Designing an antibody Fv against a pentapeptide repeat-containing protein

The target is a pentapeptide repeat-containing protein, or possibly one domain of it, from Candidatus Handelsmanbacteria bacterium.

Target (residues unprefixed): MANDGHLKILHDETDVWNRWREENAHVMPDLNSADVGGANFRNADLNGANLRLAELGGADFSYATWTDGSKCAQGAIGGCNGG

Starting binder (heavy chain H:, light chain L:, each numbered sequentially): VH: EVQLLQSGAELVRPGALVKLSCKASGFNITEYKMHWVKQRPEQGLEWFGWIVARYDVTIYDPKFQGKASITADTSSNTAYLQLSSLTSEDTAVYYCAGGRLREAAMAYWGQGTSVTVSS VL: DVLMTQTPLSLPVSLGDQASISCRSSQSLLDSYGDTKLEWYLQKPGQSPKLLIYKVSNRASGVPDRFSGSGSGTDFTLKISRVEAEDLGVYYCFQSLESPYTFGGGTKLEIK

Predicted complex (target, then binder):
Amino acid sequence: MANDGHLKILHDETDVWNRWREENAHVMPDLNSADVGGANFRNADLNGANLRLAELGGADFSYATWTDGSKCAQGAIGGCNGG
Amino acid sequence: EVQLLQSGAELVRPGALVKLSCKASGFNITEYKMHWVKQRPEQGLEWFGWIVARYDVTIYDPKFQGKASITADTSSNTAYLQLSSLTSEDTAVYYCAGGRLREAAMAYWGQGTSVTVSS
Amino acid sequence: DVLMTQTPLSLPVSLGDQASISCRSSQSLLDSYGDTKLEWYLQKPGQSPKLLIYKVSNRASGVPDRFSGSGSGTDFTLKISRVEAEDLGVYYCFQSLESPYTFGGGTKLEIK
């Protein structure tokens, strides 16, 4: 199950999430099994995050930093390389 | 009733440090983005930065990086602005303001705190 | 930084006139949630600023319906259908899309 605190930060605002990531780089976000379908994660720093079993369908990851540190292209929907 | 009550006017010498307070009532600052805004005499408004107290994260306008420190104390429901190495350019009214995340940025405003830096 | 350009800088009016204030941003203010992060504030003489409009066209609580906001992309307008004495002061547009958040230069609404 996802860490509810991490999930709430991610849903609040992307700039809040990204700043939190910068100040807490040692924390590995846990979004395991989270339902984030259709959500907007453009430009989000997800490096090191646990997205195992997460529902990603329709979510926009354009320009995000993916869990392995790679950058997602524009148009990355449902996953980093378009799903 | 929602209120942001700011600390009183400051008259200080160059090089001093001052810490301004902004106490919220009628809402919990952990659910808000709290901003600080500067207004020099007869000038416009300049945004300084915000804090989200729930996560203890801050963002500053780069022009004020190193000059300003924004903090919050959730137990007293109070946000703070600390200004260091004061010069005459820091003479201004400083406003705190707050808004819920993903809503209007500054729905509520304090009354302002006048800071005068004088030799 | 997002530059916010307001016109006019000074707007003399007679009471009862319609007033129109323009704000132009240097880039789109559309956020990733589909909201356009453009706001309007009024600072009356000797007072703190007050929120008038958020997300381009939503009036804040207690703001009379003679105030309306419109616009899209990078061009935004605040209109006052019938200016009253209590409307006098300096109006600022503001963007909260991208840090640093920025105000326009202000428009002083004053009596002819």

All structures and binding outcomes here are computed predictions, not measurements.

1. Problem: H:Y55, in CDR-H2, packs against I9 and V16 and hydrogen-bonds to D12. Is Y to N at position H:55 a predicted downgrade from the starting design, our template?

Solution: Yes, a downgrade, and the template stays. The variant cannot be placed reliably on the target. Small, polar asparagine is probably a poor cover for these hydrophobic residues.

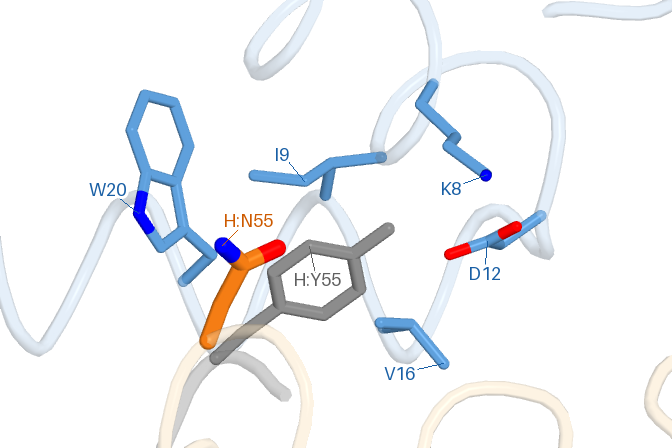
Y to N at H:55 near K8, I9, D12, V16 and W20, with the old side chain gray, the new one orange and target residues blue. In every panel, a dashed line is a polar contact in that particular model; some don't hold up in repeat predictions, and the text doesn't count them.

2. Problem: L:S99, in CDR-L3, only grazes D15. Following S to R at position L:99, how does predicted binding compare with the template's?

Solution: It is far worse, with no dependable pose, so the swap is dropped. Arginine beside an aspartate looks attractive, but there may be no room for it here.

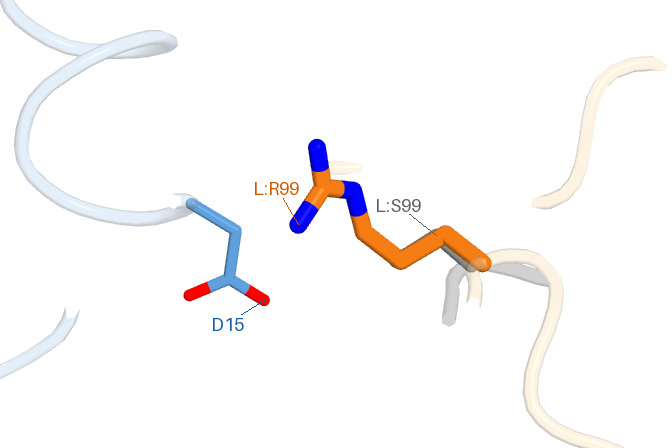
S to R at L:99 near D15, overlaid on the template's pose.

3. Problem: H:R102, in CDR-H3, packs against D12 and E13, hydrogen-bonds to the H11 backbone, and bonds to E13 through its own backbone. L:L97, in CDR-L3, makes no lasting contact. What happens to modelled binding with R to G at position H:102 plus L to F at position L:97?

Solution: It gets much weaker, the pose becomes uncertain, and both swaps are discarded. Losing the arginine's contacts is a plausible cause, but this step cannot separate the two.

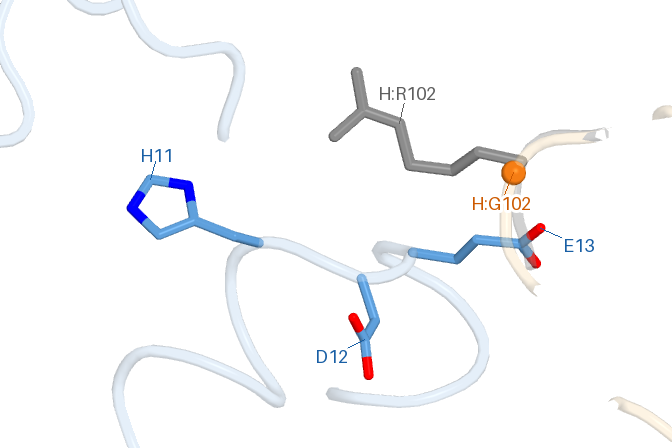
R to G at H:102 near H11, D12 and E13, overlaid on the template's pose.

4. Problem: H:Y55 still touches I9, D12 and V16, while L:S32, in CDR-L1, rests against N40 with a backbone hydrogen bond. Estimate whether Y to I at position H:55 plus S to Q at position L:32 improves, impairs or maintains binding.

Solution: The pair is predicted to improve it, and both enter the template. H:I55 packs against I9 and W20, and H:V52 now meets V16. L:Q32 hydrogen-bonds to T14 and the backbones of L10, T14 and N40, and packs against E13 and N40. Better hydrophobic fit or added hydrogen bonding could be responsible.

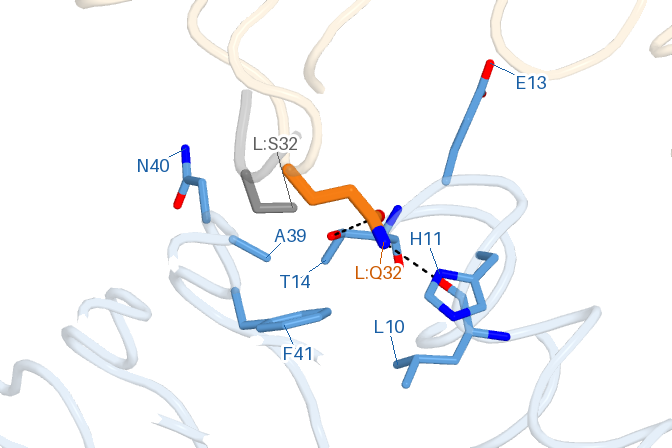
S to Q at L:32 near L10, E13, T14 and N40, with the old binder overlaid on the new pose.

5. Problem: H:R102 now packs against D12 and bonds to E13 through its backbone. Suppose R to G at position H:102 were introduced alone. What would happen to binding?

Solution: It is predicted to weaken sharply, with no trustworthy pose, so arginine stays. This swap could account for step 3 by itself. Glycine removes a positive side chain from an acidic patch and may also loosen the loop.

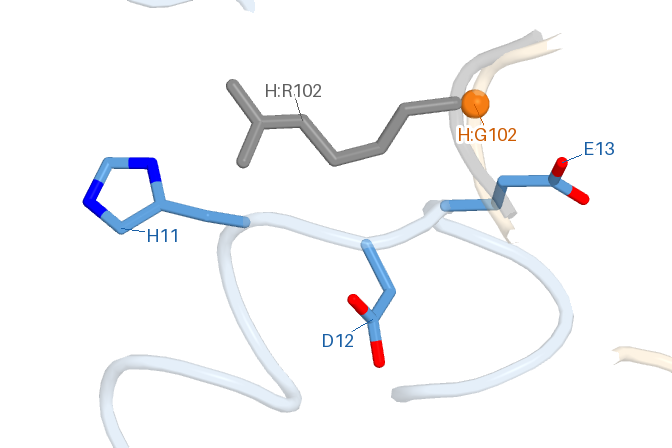
R to G at H:102 beside H11, D12 and E13.

6. Problem: H:N28, in CDR-H1, has no regular contact with the target. Does N to S at position H:28 tighten or loosen the modelled complex?

Solution: Neither, and the template is unchanged. Serine also stays clear of the target, which probably explains the indifference.

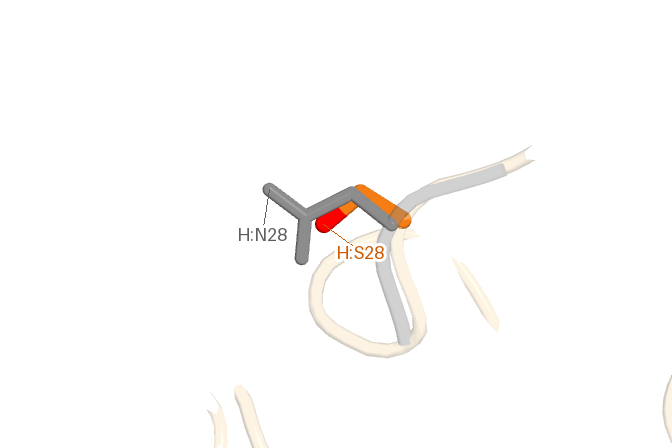
N to S at H:28, with no target residue close enough to draw.

7. Problem: H:W50, at the base of CDR-H2, lies against D15, V16 and R19. Should W to N at position H:50 be considered a downgrade in predicted binding?

Solution: Yes, and tryptophan stays. Asparagine loses touch with the target, although H:I59 picks up D15. The broad ring probably fills space that a short side chain leaves empty.

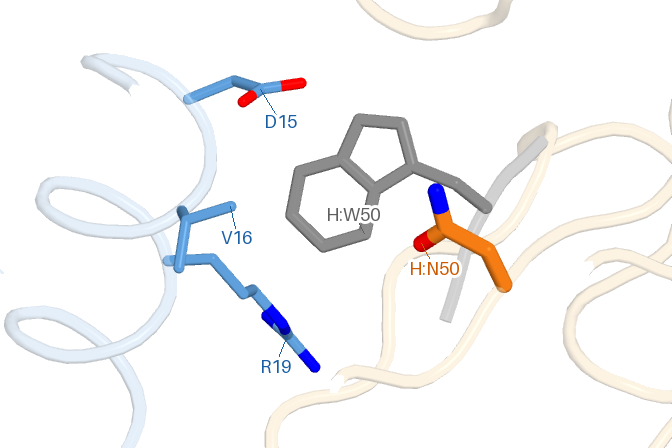
W to N at H:50 beside D15, V16 and R19.

8. Problem: L:L30, in CDR-L1, does not consistently reach the target. Following L to I at position L:30, how does the binder compare with the template?

Solution: It is expected to bind comparably, and the swap is not kept. Isoleucine just brushes N40, apparently too lightly to matter.

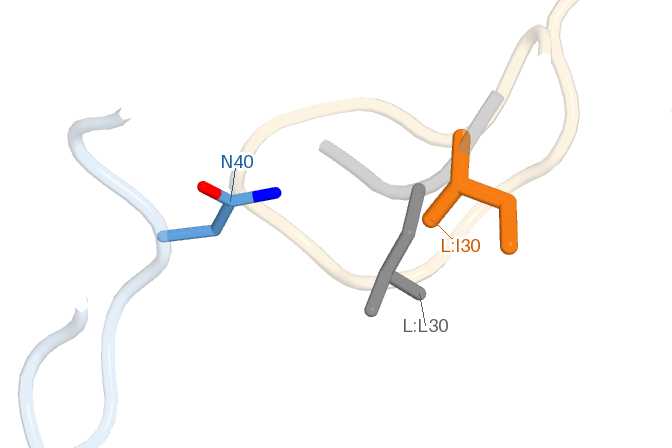
L to I at L:30 near N40.

9. Problem: L:L97 now sits at the very edge of contact with D15. What happens to predicted binding if we go with L to M at position L:97?

Solution: It is roughly unchanged, so leucine stays. Methionine forms no stable contact, and neither nonpolar side chain seems to offer the aspartate much.

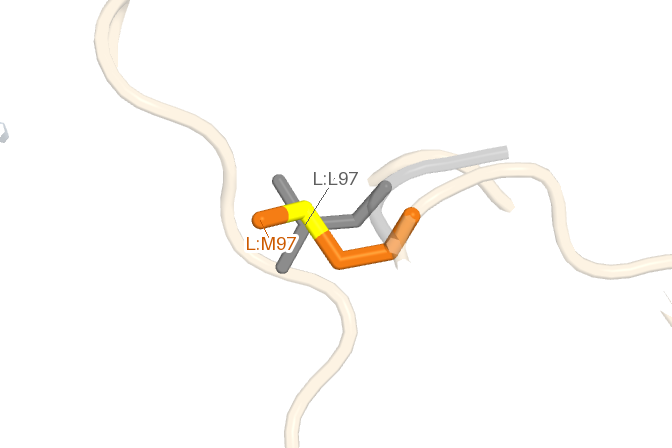
L to M at L:97, with no target residue close enough to draw.

10. Problem: L:Q32 hydrogen-bonds to L10, T14 and N40 and packs against E13 and N40. Estimate whether Q to G at position L:32 improves, impairs or maintains modelled binding.

Solution: It likely maintains it, and the template keeps glutamine. Glycine gives up those contacts, while H:R102 replaces L:Y33 in bonding to the H11 backbone. Glutamine's network thus looks dispensable, which suggests that H:I55 supplied the gain in step 4.

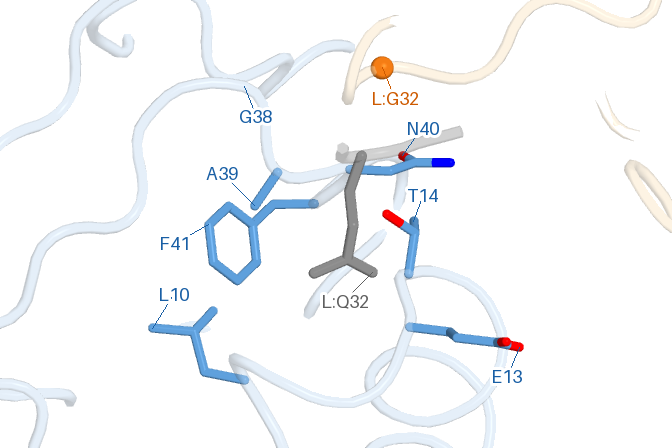
Q to G at L:32 near L10, E13, T14 and N40.

11. Problem: H:W50 still covers D15, V16 and R19. Suppose W to R at position H:50 were introduced. What would happen to predicted binding?

Solution: It would weaken greatly, and the swap is rejected. No convincing pose emerges. Arginine might pair with D15, but it also brings a like charge near R19. Together with step 7, this points to a need for a broad, largely nonpolar surface.

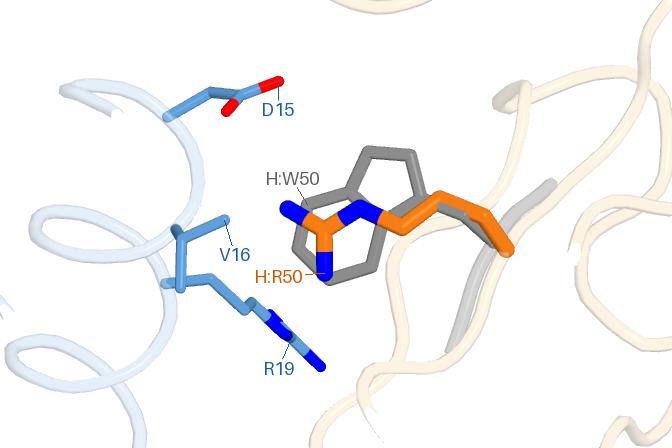
W to R at H:50 near D15, V16 and R19, overlaid on the template's pose.

12. Problem: H:L101, in CDR-H3, leans on D12. Does L to F at position H:101 tighten or loosen the modelled complex?

Solution: It tightens it and joins the template. Phenylalanine reaches V16 as well as D12, probably extending the hydrophobic contact. Elsewhere, H:E31 gains a salt bridge with K8, and H:R102 bonds to the H11 and D12 backbones. H:K33 loses a salt bridge with D15, and L:Q32 lets go of E13 and the T14 backbone.

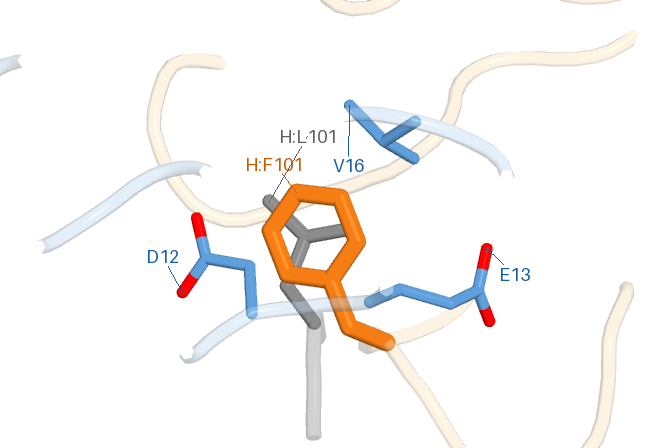
L to F at H:101 beside D12, E13 and V16.

13. Problem: H:R54, in CDR-H2, forms a salt bridge with D12 and packs against K8 despite their like charges. Is R to P at position H:54 a predicted downgrade?

Solution: Yes, a large one, so arginine stays. The variant's position on the target is unresolved. Proline removes the salt bridge and may distort the loop, apparently outweighing any relief from repulsion.

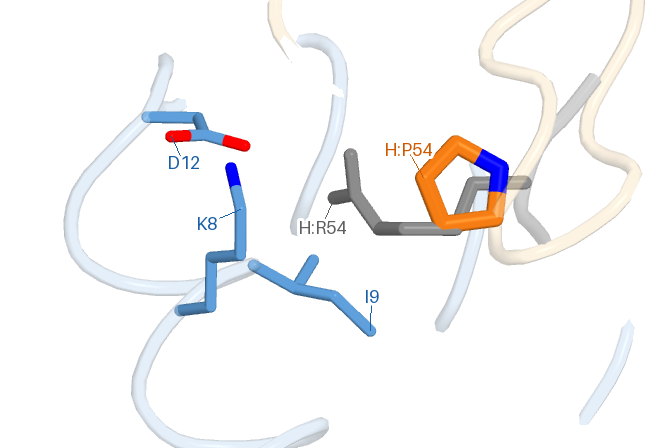
R to P at H:54 beside K8, I9 and D12.

14. Problem: L:L97 remains in marginal contact with D15. Following L to R at position L:97, how does predicted binding compare with the template's?

Solution: It is better, and the swap enters the template. L:R97 forms a salt bridge with D15, likely supplying the charge that leucine and methionine lack. L:Y33 gains packing against E13, while H:R102 loses its backbone bond to E13 and L:Q32 loses bonds to N40 and the R42 backbone.

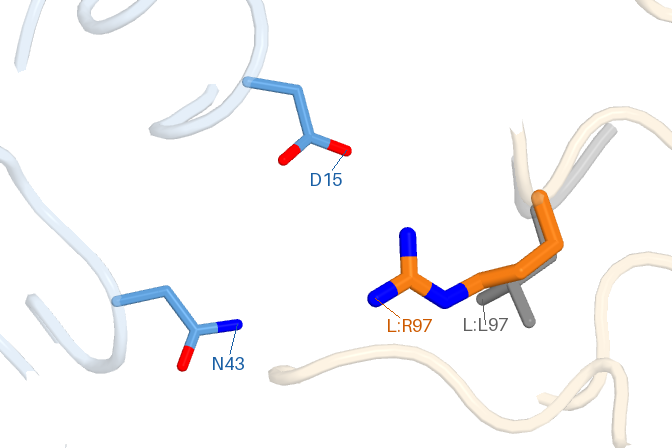
L to R at L:97 beside D15 and N43.

15. Problem: H:K33, in CDR-H1, forms a salt bridge with E13. What happens to modelled binding if we go with K to N at position H:33?

Solution: It gets far weaker, with no settled pose, and lysine stays. Short, neutral asparagine presumably cannot replace the charge pairing.

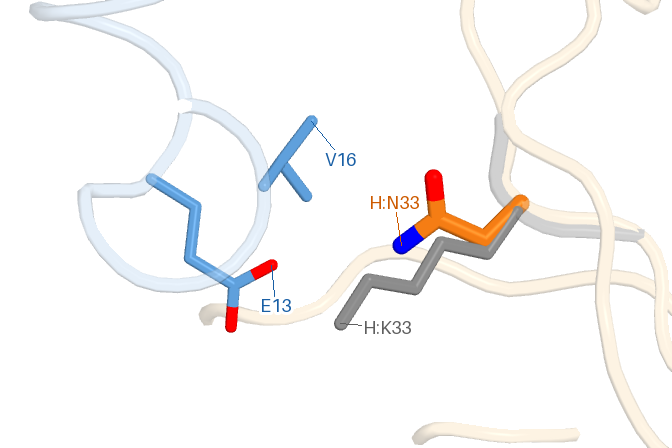
K to N at H:33 near E13 and V16, overlaid on the template's pose.

The best design is the template from step 14, carrying H:I55, H:F101, L:Q32 and L:R97. It is predicted to bind far better than the start, with a confidently modelled interface.

Final binder: VH: EVQLLQSGAELVRPGALVKLSCKASGFNITEYKMHWVKQRPEQGLEWFGWIVARIDVTIYDPKFQGKASITADTSSNTAYLQLSSLTSEDTAVYYCAGGRFREAAMAYWGQGTSVTVSS VL: DVLMTQTPLSLPVSLGDQASISCRSSQSLLDQYGDTKLEWYLQKPGQSPKLLIYKVSNRASGVPDRFSGSGSGTDFTLKISRVEAEDLGVYYCFQSRESPYTFGGGTKLEIK

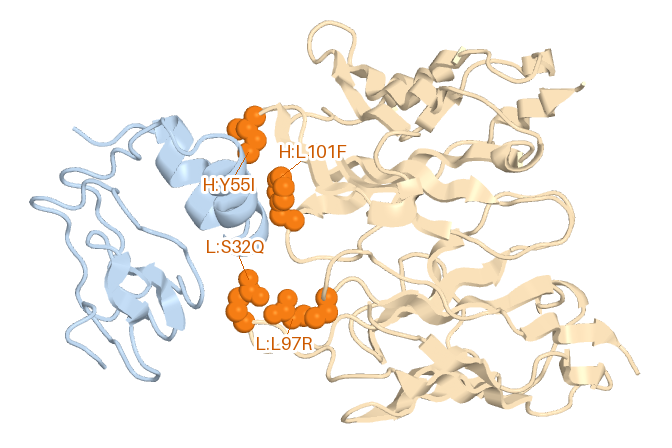
The whole final complex, with the target pale blue, the binder pale orange and side chains that differ from the start as orange spheres.

The predictions favor positive side chains around the target's acidic stretch: H:R54 at D12, H:K33 at E13, L:R97 at D15, and H:R102 against the H11 and D12 backbones. They also favor hydrophobic cover for the neighboring helical surface, with H:I55 on I9 and W20, H:F101 on V16, and H:W50 on R19. H:V52, H:V57, H:I59 and the H:E31 salt bridge with K8 add contacts that no swap tests. H:28, L:30 and L:32 tolerate the swaps tried in the final template's forerunners.

The predictions argue against removing the arginines at H:54 and H:102 or the lysine at H:33, and against asparagine at H:50 or H:55. Positive charge also needs the proper position: arginine is favored at L:97 but best avoided at L:99 and H:50, although all three lie near D15.